Swapping side chains in a minibinder for VirB8

The target, inner membrane protein VirB8 from Enterobacteriaceae: MDNHTGRVEHVTRTSKTSLTATEAYQKAMAANYVKVRERYVYPSLQDDYETVQVYNAPQVNDDYLALYAGKNAPDKVYKNGAHTVKVEILSNQITDATAPDRVATIRYKKIIRRLADNSTRNEYWDARFTFHSNPDKEMSDAGTRDQLLRLYRHQLADRPRNPGR

The starting design, an 82-residue minibinder: SAEDEAVARWLARVIVRTAARKGPALLEELGRKIGTPGAKEYLKQFIRENLDDNPFDFIEVLDDPEFLRNLVQALQAELAKQ

Folding the sequences together gives this model.
């Protein structure tokens, strides 16, 4: 399995292992949620749509369903199979909130491809969400493993700039 | 910690399901290799080759001997269910 990072040399220092298994899990789950929610591949859109709902707490899911019912539904915006969207995670930070909550702050890039001429454009986004995680439970138990409690996302005007952070 | 142990169980489930999905030969090899001194390097390679986009964090965490022990134990338990 190939991955696109390609830059594994800088992570070989084992003496600098500051990442706990719990943190690795939480970062992976948060990134996966953003990828599945924000990507667009028309043949698998129904699967992605259902997967996101498994993660969503009721309030977040109400907003998600409303998005798909409205004018800005992804299949309307991307015109069914006319476009694809790939998501690239640019930064991923997990912080504590009121226990047992955690907060993910993720910046990501949407690479939107028009299939007719293979042209692309980029959008830069910021997502911040509060979640629970419980790795002992199965996803198929209706969102009992990982659950997003609140979500805020917005498009950035340009490539993310975070000099002080 | 209890959370790290839960993550080891989760990761074991992911690894075994992935190996089973890819074929009985890979599943059998997994069972052999995790019982040897080479388990850590085998598991790092397995994660790099067979798991999704963010394998780096888990490859790094395998350098923690306590987590590796927990993962091997969880893998053995998960394989016994197969």
């Amino acid at each position: 399995m190939d991955n696109h990072t390609g830059r594994v040399e800088h992570v070989t220092r084992t003496s600098k292992t500051s990442l706990t298994a719990t943190e690795a899990y939480q970062k992976a789950m948060a990134a996966n949620y953003v990828k599945v929610r924000e990507r667009y591949v028309y043949p698998s859109l129904q699967d992605d749509y259902e997967t996101v709902q498994v993660y969503n707490a009721p309030q977040v899911n109400d907003d998600y369903l409303a998005l798909y019912a409205g004018k800005n539904a992804p299949d309307k915006v991307y015109k069914n199979g006319a476009h694809t969207v790939k998501v690239e995670i640019l930064s991923n930070q997990i912080t504590d909130a009121t226990a047992p909550d955690r907060v993910a702050t993720i910046r990501y890039k949407k690479i939107i491809r028009r299939l007719a001429d293979n042209s692309t454009r980029n959008e830069y986004w910021d997502a911040r969400f509060t979640f629970h995680s419980n790795p002992d439970k199965e996803m198929s138990d209706a969102g009992t493993r990982d659950q997003l409690l609140r979500l805020y996302r917005h498009q950035l005007a340009d490539r993310p700039r975070n000099p002080g952070r | 910690s209890a959370e790290d142990e839960a993550v080891a169980r989760w990761l074991a489930r992911v690894i075994v399901r992935t190996a089973a999905r890819k074929g009985p030969a890979l599943l059998e090899e997994l069972g052999r290799k995790i019982g040897t001194p080479g388990a850590k390097e085998y598991l790092k390679q397995f994660i790099r080759e067979n798991l999704d986009d963010n394998p780096f964090d888990f490859i790094e965490v395998l350098d923690d001997p306590e987590f590796l022990r927990n993962l091997v134990q969880a893998l053995q338990a998960e394989l016994a269910k197969q």

The site combines a target helix, bearing Ala21, Thr22, Ala24, Tyr25, Lys27, Met29 and Lys35, with a loop bearing Pro135, Asp136 and Glu138. The binder meets it mainly through its first and fourth helices. All structures and binding effects here are computed, not measured. Each mutant is built from, and compared with, the best design so far, initially the starting design.

Mutant 1. What do glycine in place of Ala6 and methionine in place of Val61 do? Prediction: the mutant badly underperforms in silico. Originally, binder Ala6 rests on target Pro135 and binder Val61 on target Ala21; now no reliable pose emerges. Glycine may loosen the helix, or methionine may crowd the site.

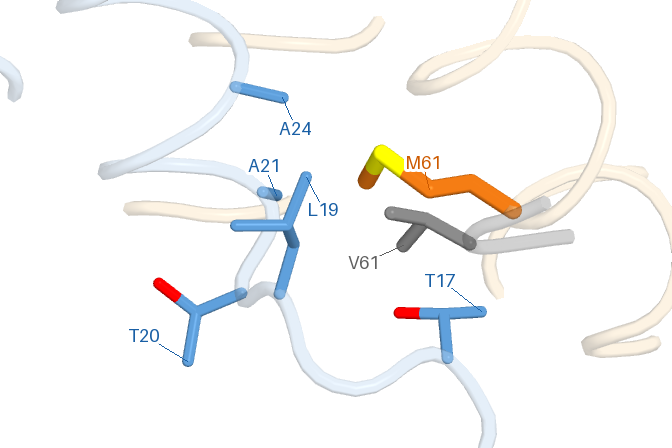
Methionine in place of Val61 near target Leu19 and Ala21, with the old side chain gray, the new orange and target residues blue. Throughout, dashed lines are the polar contacts of just the one model drawn; only those that persist from model to model count as bonds in the text.

Mutant 2. How does valine in place of Phe58 fare? Prediction: binding is expected to be worse. The binder's ring lies against target Ala24 and Tyr25, whereas valine only grazes Ala24, probably leaving this nonpolar patch underfilled. Binder Asp53 also loses its salt bridge to target Lys35.

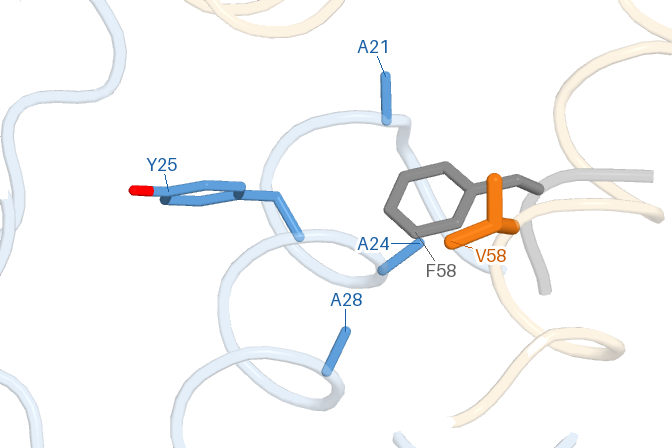
Valine in place of Phe58, with target Ala24 and Tyr25.

Mutant 3. What about leucine in place of Val7, with glutamate in place of Asn54? Prediction: the pair should greatly destabilize the complex. Binder Val7 nestles among target Ala21, Tyr25 and Pro135, while binder Asn54 has no lasting contact. The mutant's placement is uncertain. Leucine may be too long, though glutamate could also be responsible.

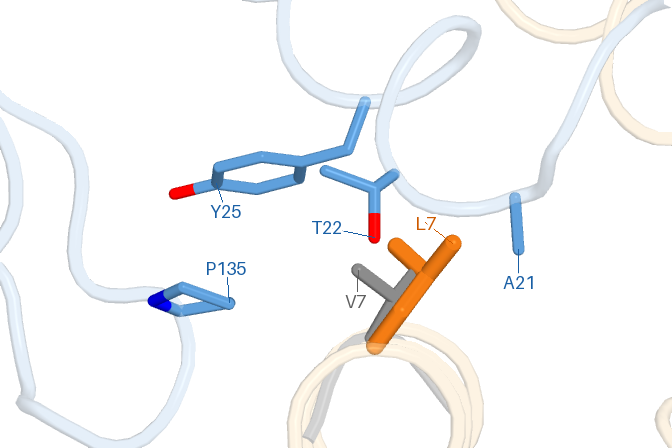
Leucine in place of Val7, laid onto the earlier pose, with target Ala21, Tyr25 and Pro135.

Mutant 4. What happens with threonine alone in place of Val7? Prediction: the swap is expected to be very harmful. No dependable pose remains. Threonine keeps valine's shape but trades a methyl for a hydroxyl, suggesting that the hollow among target Ala21, Tyr25 and Pro135 needs a nonpolar occupant.

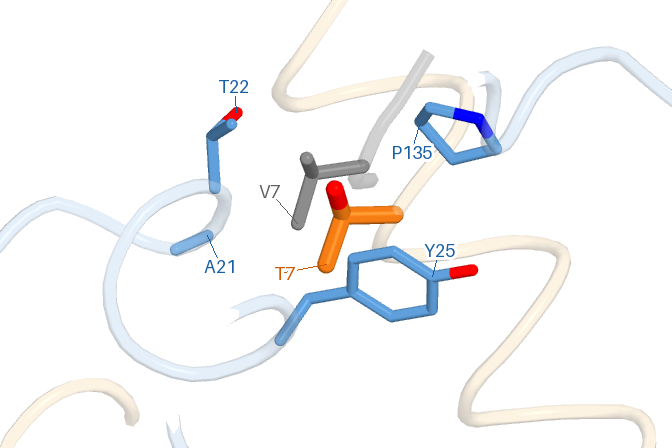
Threonine in place of Val7, with target Ala21, Tyr25 and Pro135.

Mutant 5. What does glutamine in place of Arg13 do? Prediction: this mutant underperforms in silico. The binder's arginine hydrogen-bonds to the backbone of target Pro135 and forms a salt bridge with Glu138. Neutral glutamine merely brushes target Met139. The binder shifts, and its Arg17 lets go of Glu138 too. The missing charge is a likely cause.

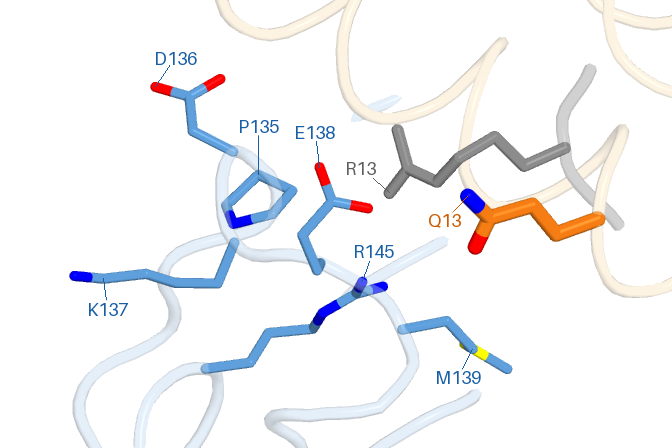
Glutamine in place of Arg13, with target Pro135, Glu138 and Met139.

Mutant 6. How do isoleucine in place of Val7 and phenylalanine in place of Trp10 fare? Prediction: much worse binding is expected. Isoleucine keeps valine's partners and adds target Thr22. Phenylalanine keeps tryptophan's contacts with target Tyr25 and Met29 but misses Pro135. The pose moves, breaking binder Asp4's hydrogen bonds to Thr22. Either size change could be unsettling the helix's fit.

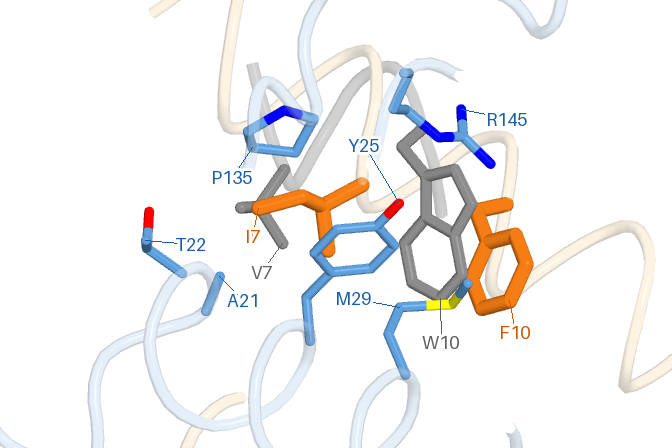
Isoleucine in place of Val7 and phenylalanine in place of Trp10, with target Tyr25, Met29 and Pro135.

Mutant 7. What about tyrosine in place of Glu3, with leucine in place of Arg13? Prediction: the complex is modelled as far less stable. Binder Glu3 originally touches target Thr22; the mutant cannot be placed with confidence. Leucine cannot supply arginine's polar bonds to the target loop, but tyrosine's share of the loss is unknown.

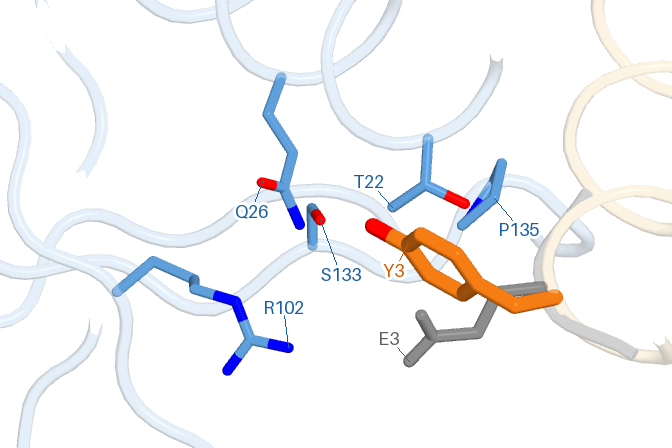
Tyrosine in place of Glu3, laid onto the earlier pose, with target Thr22 and Gln26.

Mutant 8. What follows from leucine in place of Phe56 and alanine in place of Leu75? Prediction: the pair is expected to be harmless, with no real gain. Neither binder position holds the target before or after, which may explain the tolerance. The swaps are not kept.

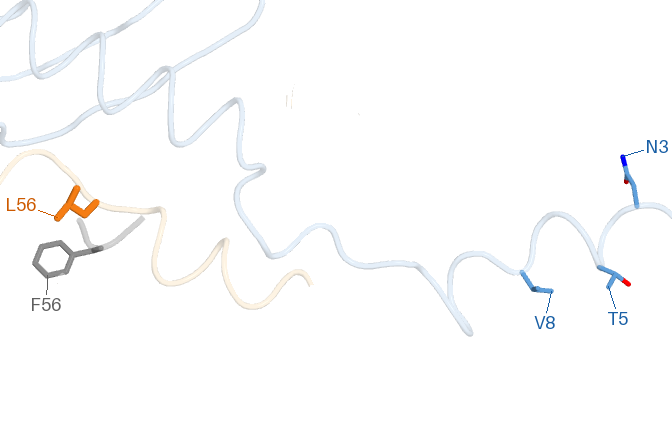
Leucine in place of Phe56, with target Asn3, Thr5 and Val8.

Mutant 9. What do glutamine in place of Asp4 and valine in place of Glu49 do? Prediction: the mutant should bind worse. Binder Asp4 touches target Ala21 and hydrogen-bonds to Thr22, including its backbone; glutamine does neither. The binder shifts, drawing its Ala6 and Val7 off target Pro135. Binder position 49 makes no stable contact either way, so Asp4's loss is the likelier cause.

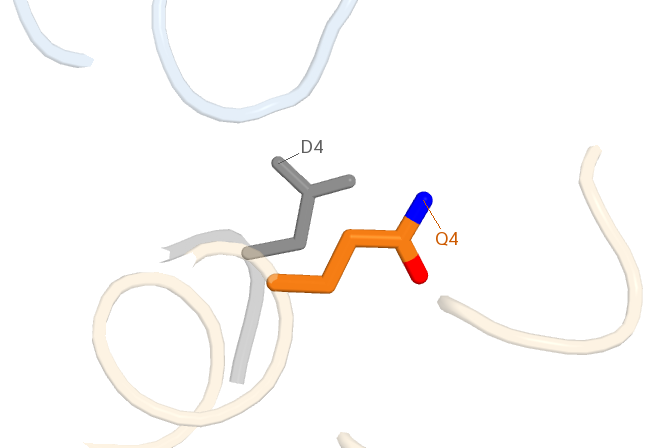
Glutamine in place of Asp4, with the old binder laid onto the new pose and no target residue close enough to draw.

Mutant 10. How does tyrosine in place of both Val7 and Phe58 fare? Prediction: it underperforms severely in silico. Both original binder residues lean on target Tyr25, and the mutant finds no convincing pose. A ring may overfill valine's space, or a hydroxyl may not suit phenylalanine's nonpolar surroundings.

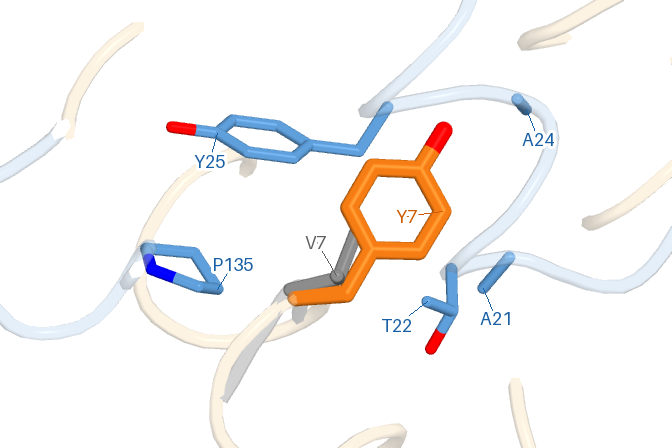
Tyrosine in place of Val7, laid onto the earlier pose, with target Ala21, Tyr25 and Pro135.

Mutant 11. What happens with asparagine in place of Trp10? Prediction: a large destabilization of the complex is expected. The binder's tryptophan spans target Tyr25, Met29 and Pro135; without it, the pose becomes unreliable. A small polar amide presumably cannot cover that broad, greasy surface.

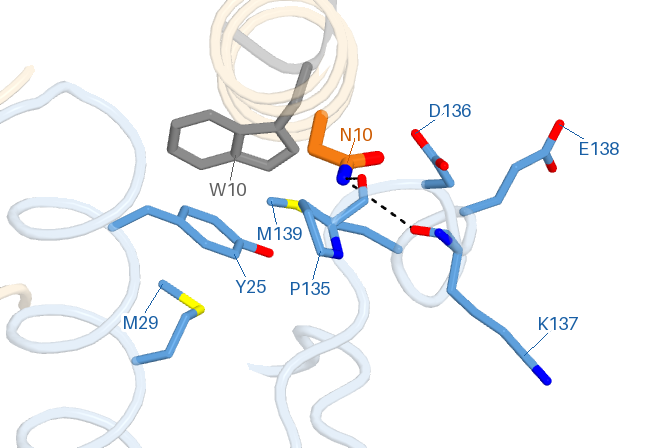
Asparagine in place of Trp10, with target Tyr25, Met29 and Pro135.

Mutant 12. What about phenylalanine in place of Asp4? Prediction: the swap should be very harmful. No trustworthy pose is found, and the ring cannot reproduce aspartate's hydrogen bonds to target Thr22. Since the glutamine mutant also loses them, a short, negatively charged acceptor seems best suited here.

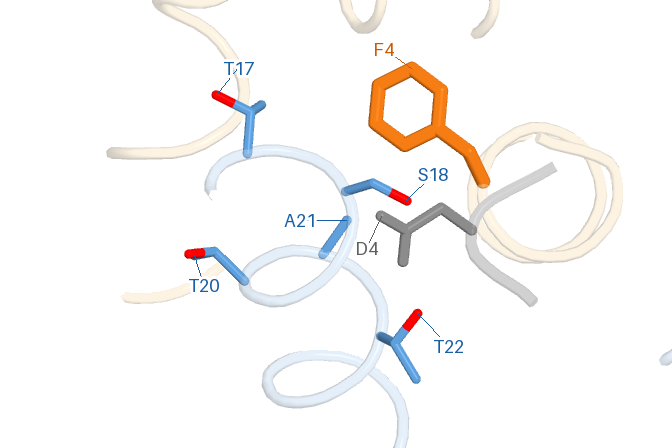
Phenylalanine in place of Asp4, with target Ala21 and Thr22.

Mutant 13. What does tyrosine in place of Arg13 do? Prediction: binding is modelled as worse. Like glutamine, tyrosine gives up the bonds to target Pro135 and Glu138 and only skims Met139. In the shifted pose, binder Trp10 trades Pro135 for Met139 and binder Arg17 loses Glu138. Bulk apparently cannot replace charge.

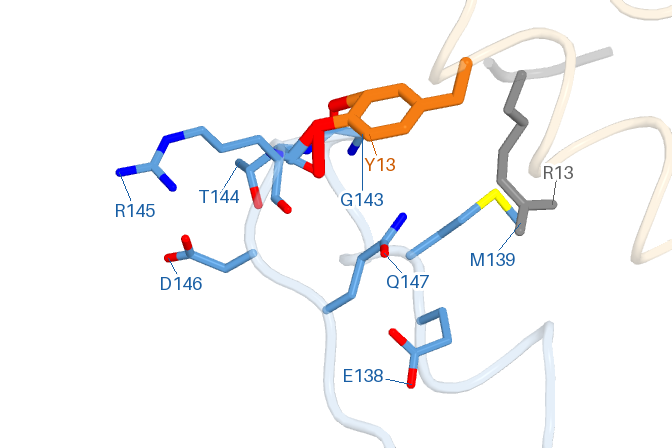
Tyrosine in place of Arg13, with target Glu138 and Met139.

Mutant 14. How do leucine in place of Ala6 and aspartate in place of Glu49 fare? Prediction: together they are expected to destabilize the complex. Leucine keeps target Pro135 and reaches Asp136, but binder Arg9 loses its salt bridge to Asp136 and binder Trp10 leaves Pro135. Binder position 49 stays clear of the target, so crowding by leucine is plausible, though not isolated.

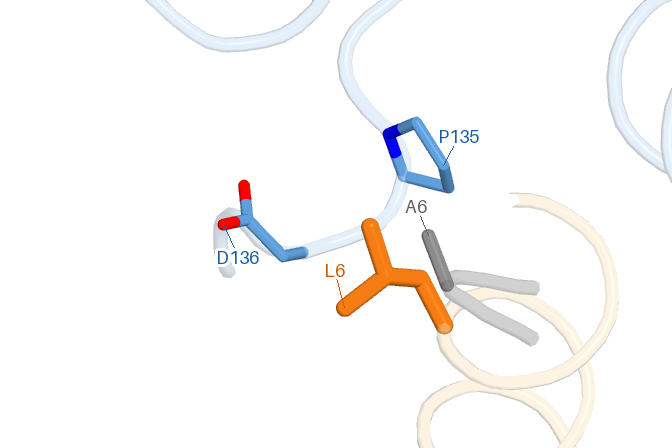
Leucine in place of Ala6, with target Pro135 and Asp136.

Mutant 15. What follows from alanine in place of both Glu28 and Lys33 of the binder? Prediction: the mutant outperforms the best design so far in silico and replaces it. Both positions lie in the binder's second helix, without lasting target contact before or after, so contacts do not explain the gain. Alanine may steady that helix; neither swap can be credited separately.

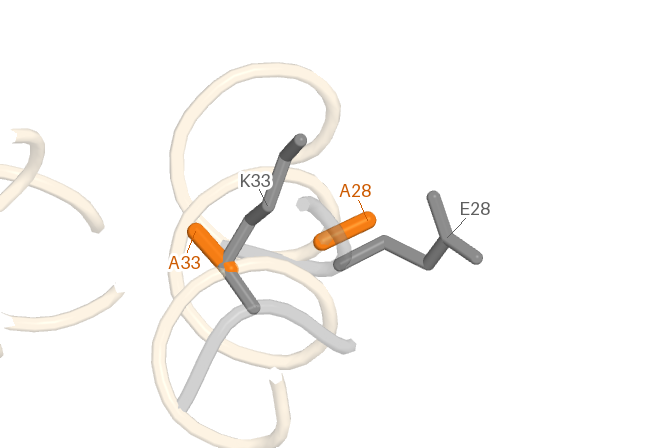
Alanine in place of binder Glu28 and Lys33, with no target residue close enough to draw.

Mutant 16. What does phenylalanine in place of Pro55 do? Prediction: the swap is expected to be helpful, and it joins the alanines in the best design so far. Neither side chain holds the target, but neighboring contacts rearrange. Binder Asp52 gains a salt bridge to target Lys35, and binder Asn54 meets target Ala31 while losing a hydrogen bond to Ala24's backbone. Removing proline may let the fourth helix settle differently.

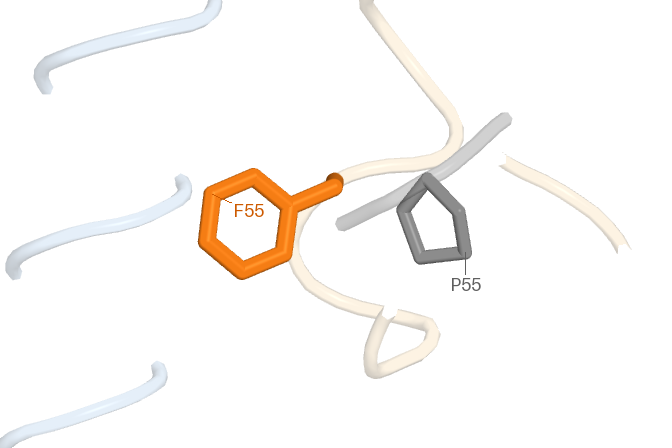
Phenylalanine in place of Pro55, with no target residue close enough to draw.

Mutant 17. What about serine in place of Glu3, with lysine in place of Arg13? Prediction: computed binding is about the same. Serine only brushes target Thr22, where glutamate rested. Lysine loses the hydrogen bond to target Pro135 but keeps the salt bridge to Glu138, suggesting that charge matters most here. Neither swap is kept.

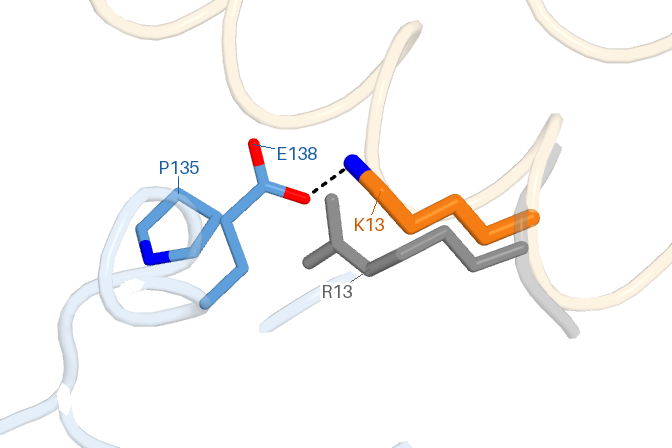
Lysine in place of Arg13, with target Pro135 and Glu138.

Mutant 18. How does valine in place of Ala6 fare? Prediction: it should be harmless, without clear benefit. Like leucine, valine touches target Pro135 and Asp136, but binder Arg9 keeps its salt bridge. Binder Asp4 loses contact with target Ala21 and a hydrogen bond to Thr22, perhaps offsetting the added packing. Alanine stays.

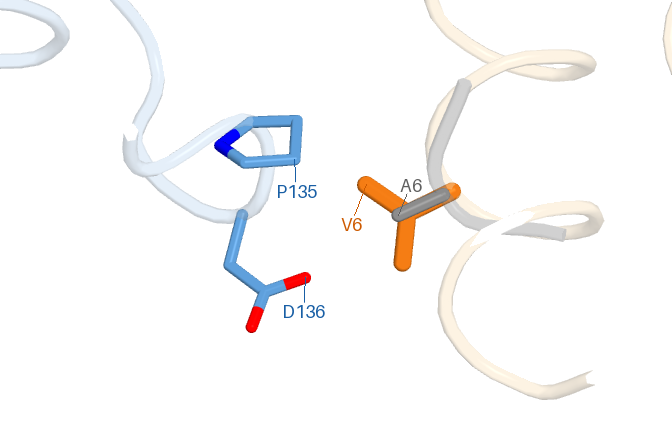
Valine in place of Ala6, with target Pro135 and Asp136.

The overall best is mutant 16, with alanine in place of Glu28 and Lys33 and phenylalanine in place of Pro55. It is predicted to bind far better than the starting design, with a confidently modelled interface.

Final sequence: SAEDEAVARWLARVIVRTAARKGPALLAELGRAIGTPGAKEYLKQFIRENLDDNFFDFIEVLDDPEFLRNLVQALQAELAKQ

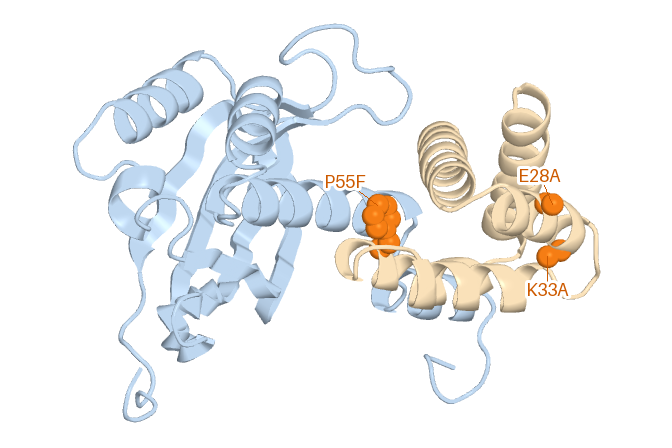
The final complex, with the target pale blue, the binder pale orange and the changed side chains as orange spheres.

What does VirB8 want from a binder? The predictions favor a nonpolar center around target Tyr25: compact valine at binder position 7, broad tryptophan at 10 and phenylalanine at 58. Around it, they favor aspartate at 4 to hydrogen-bond with target Thr22, a positive side chain at 13 facing target Glu138, and a modest one at 6 beside target Pro135. The best model also pairs binder Arg9 with target Asp136, and binder Asp52, Asp53 and Asp57 with the target's Lys35 and Lys27, though these pairings are not tested directly.

The predictions argue against making positions 7 or 10 polar, shrinking 58, putting a ring at 4 or neutralizing 13. Enlarging position 7 also looks risky, although it is only tried alongside other swaps. The predicted gains come from keeping the central contacts and changing residues that do not themselves hold the target.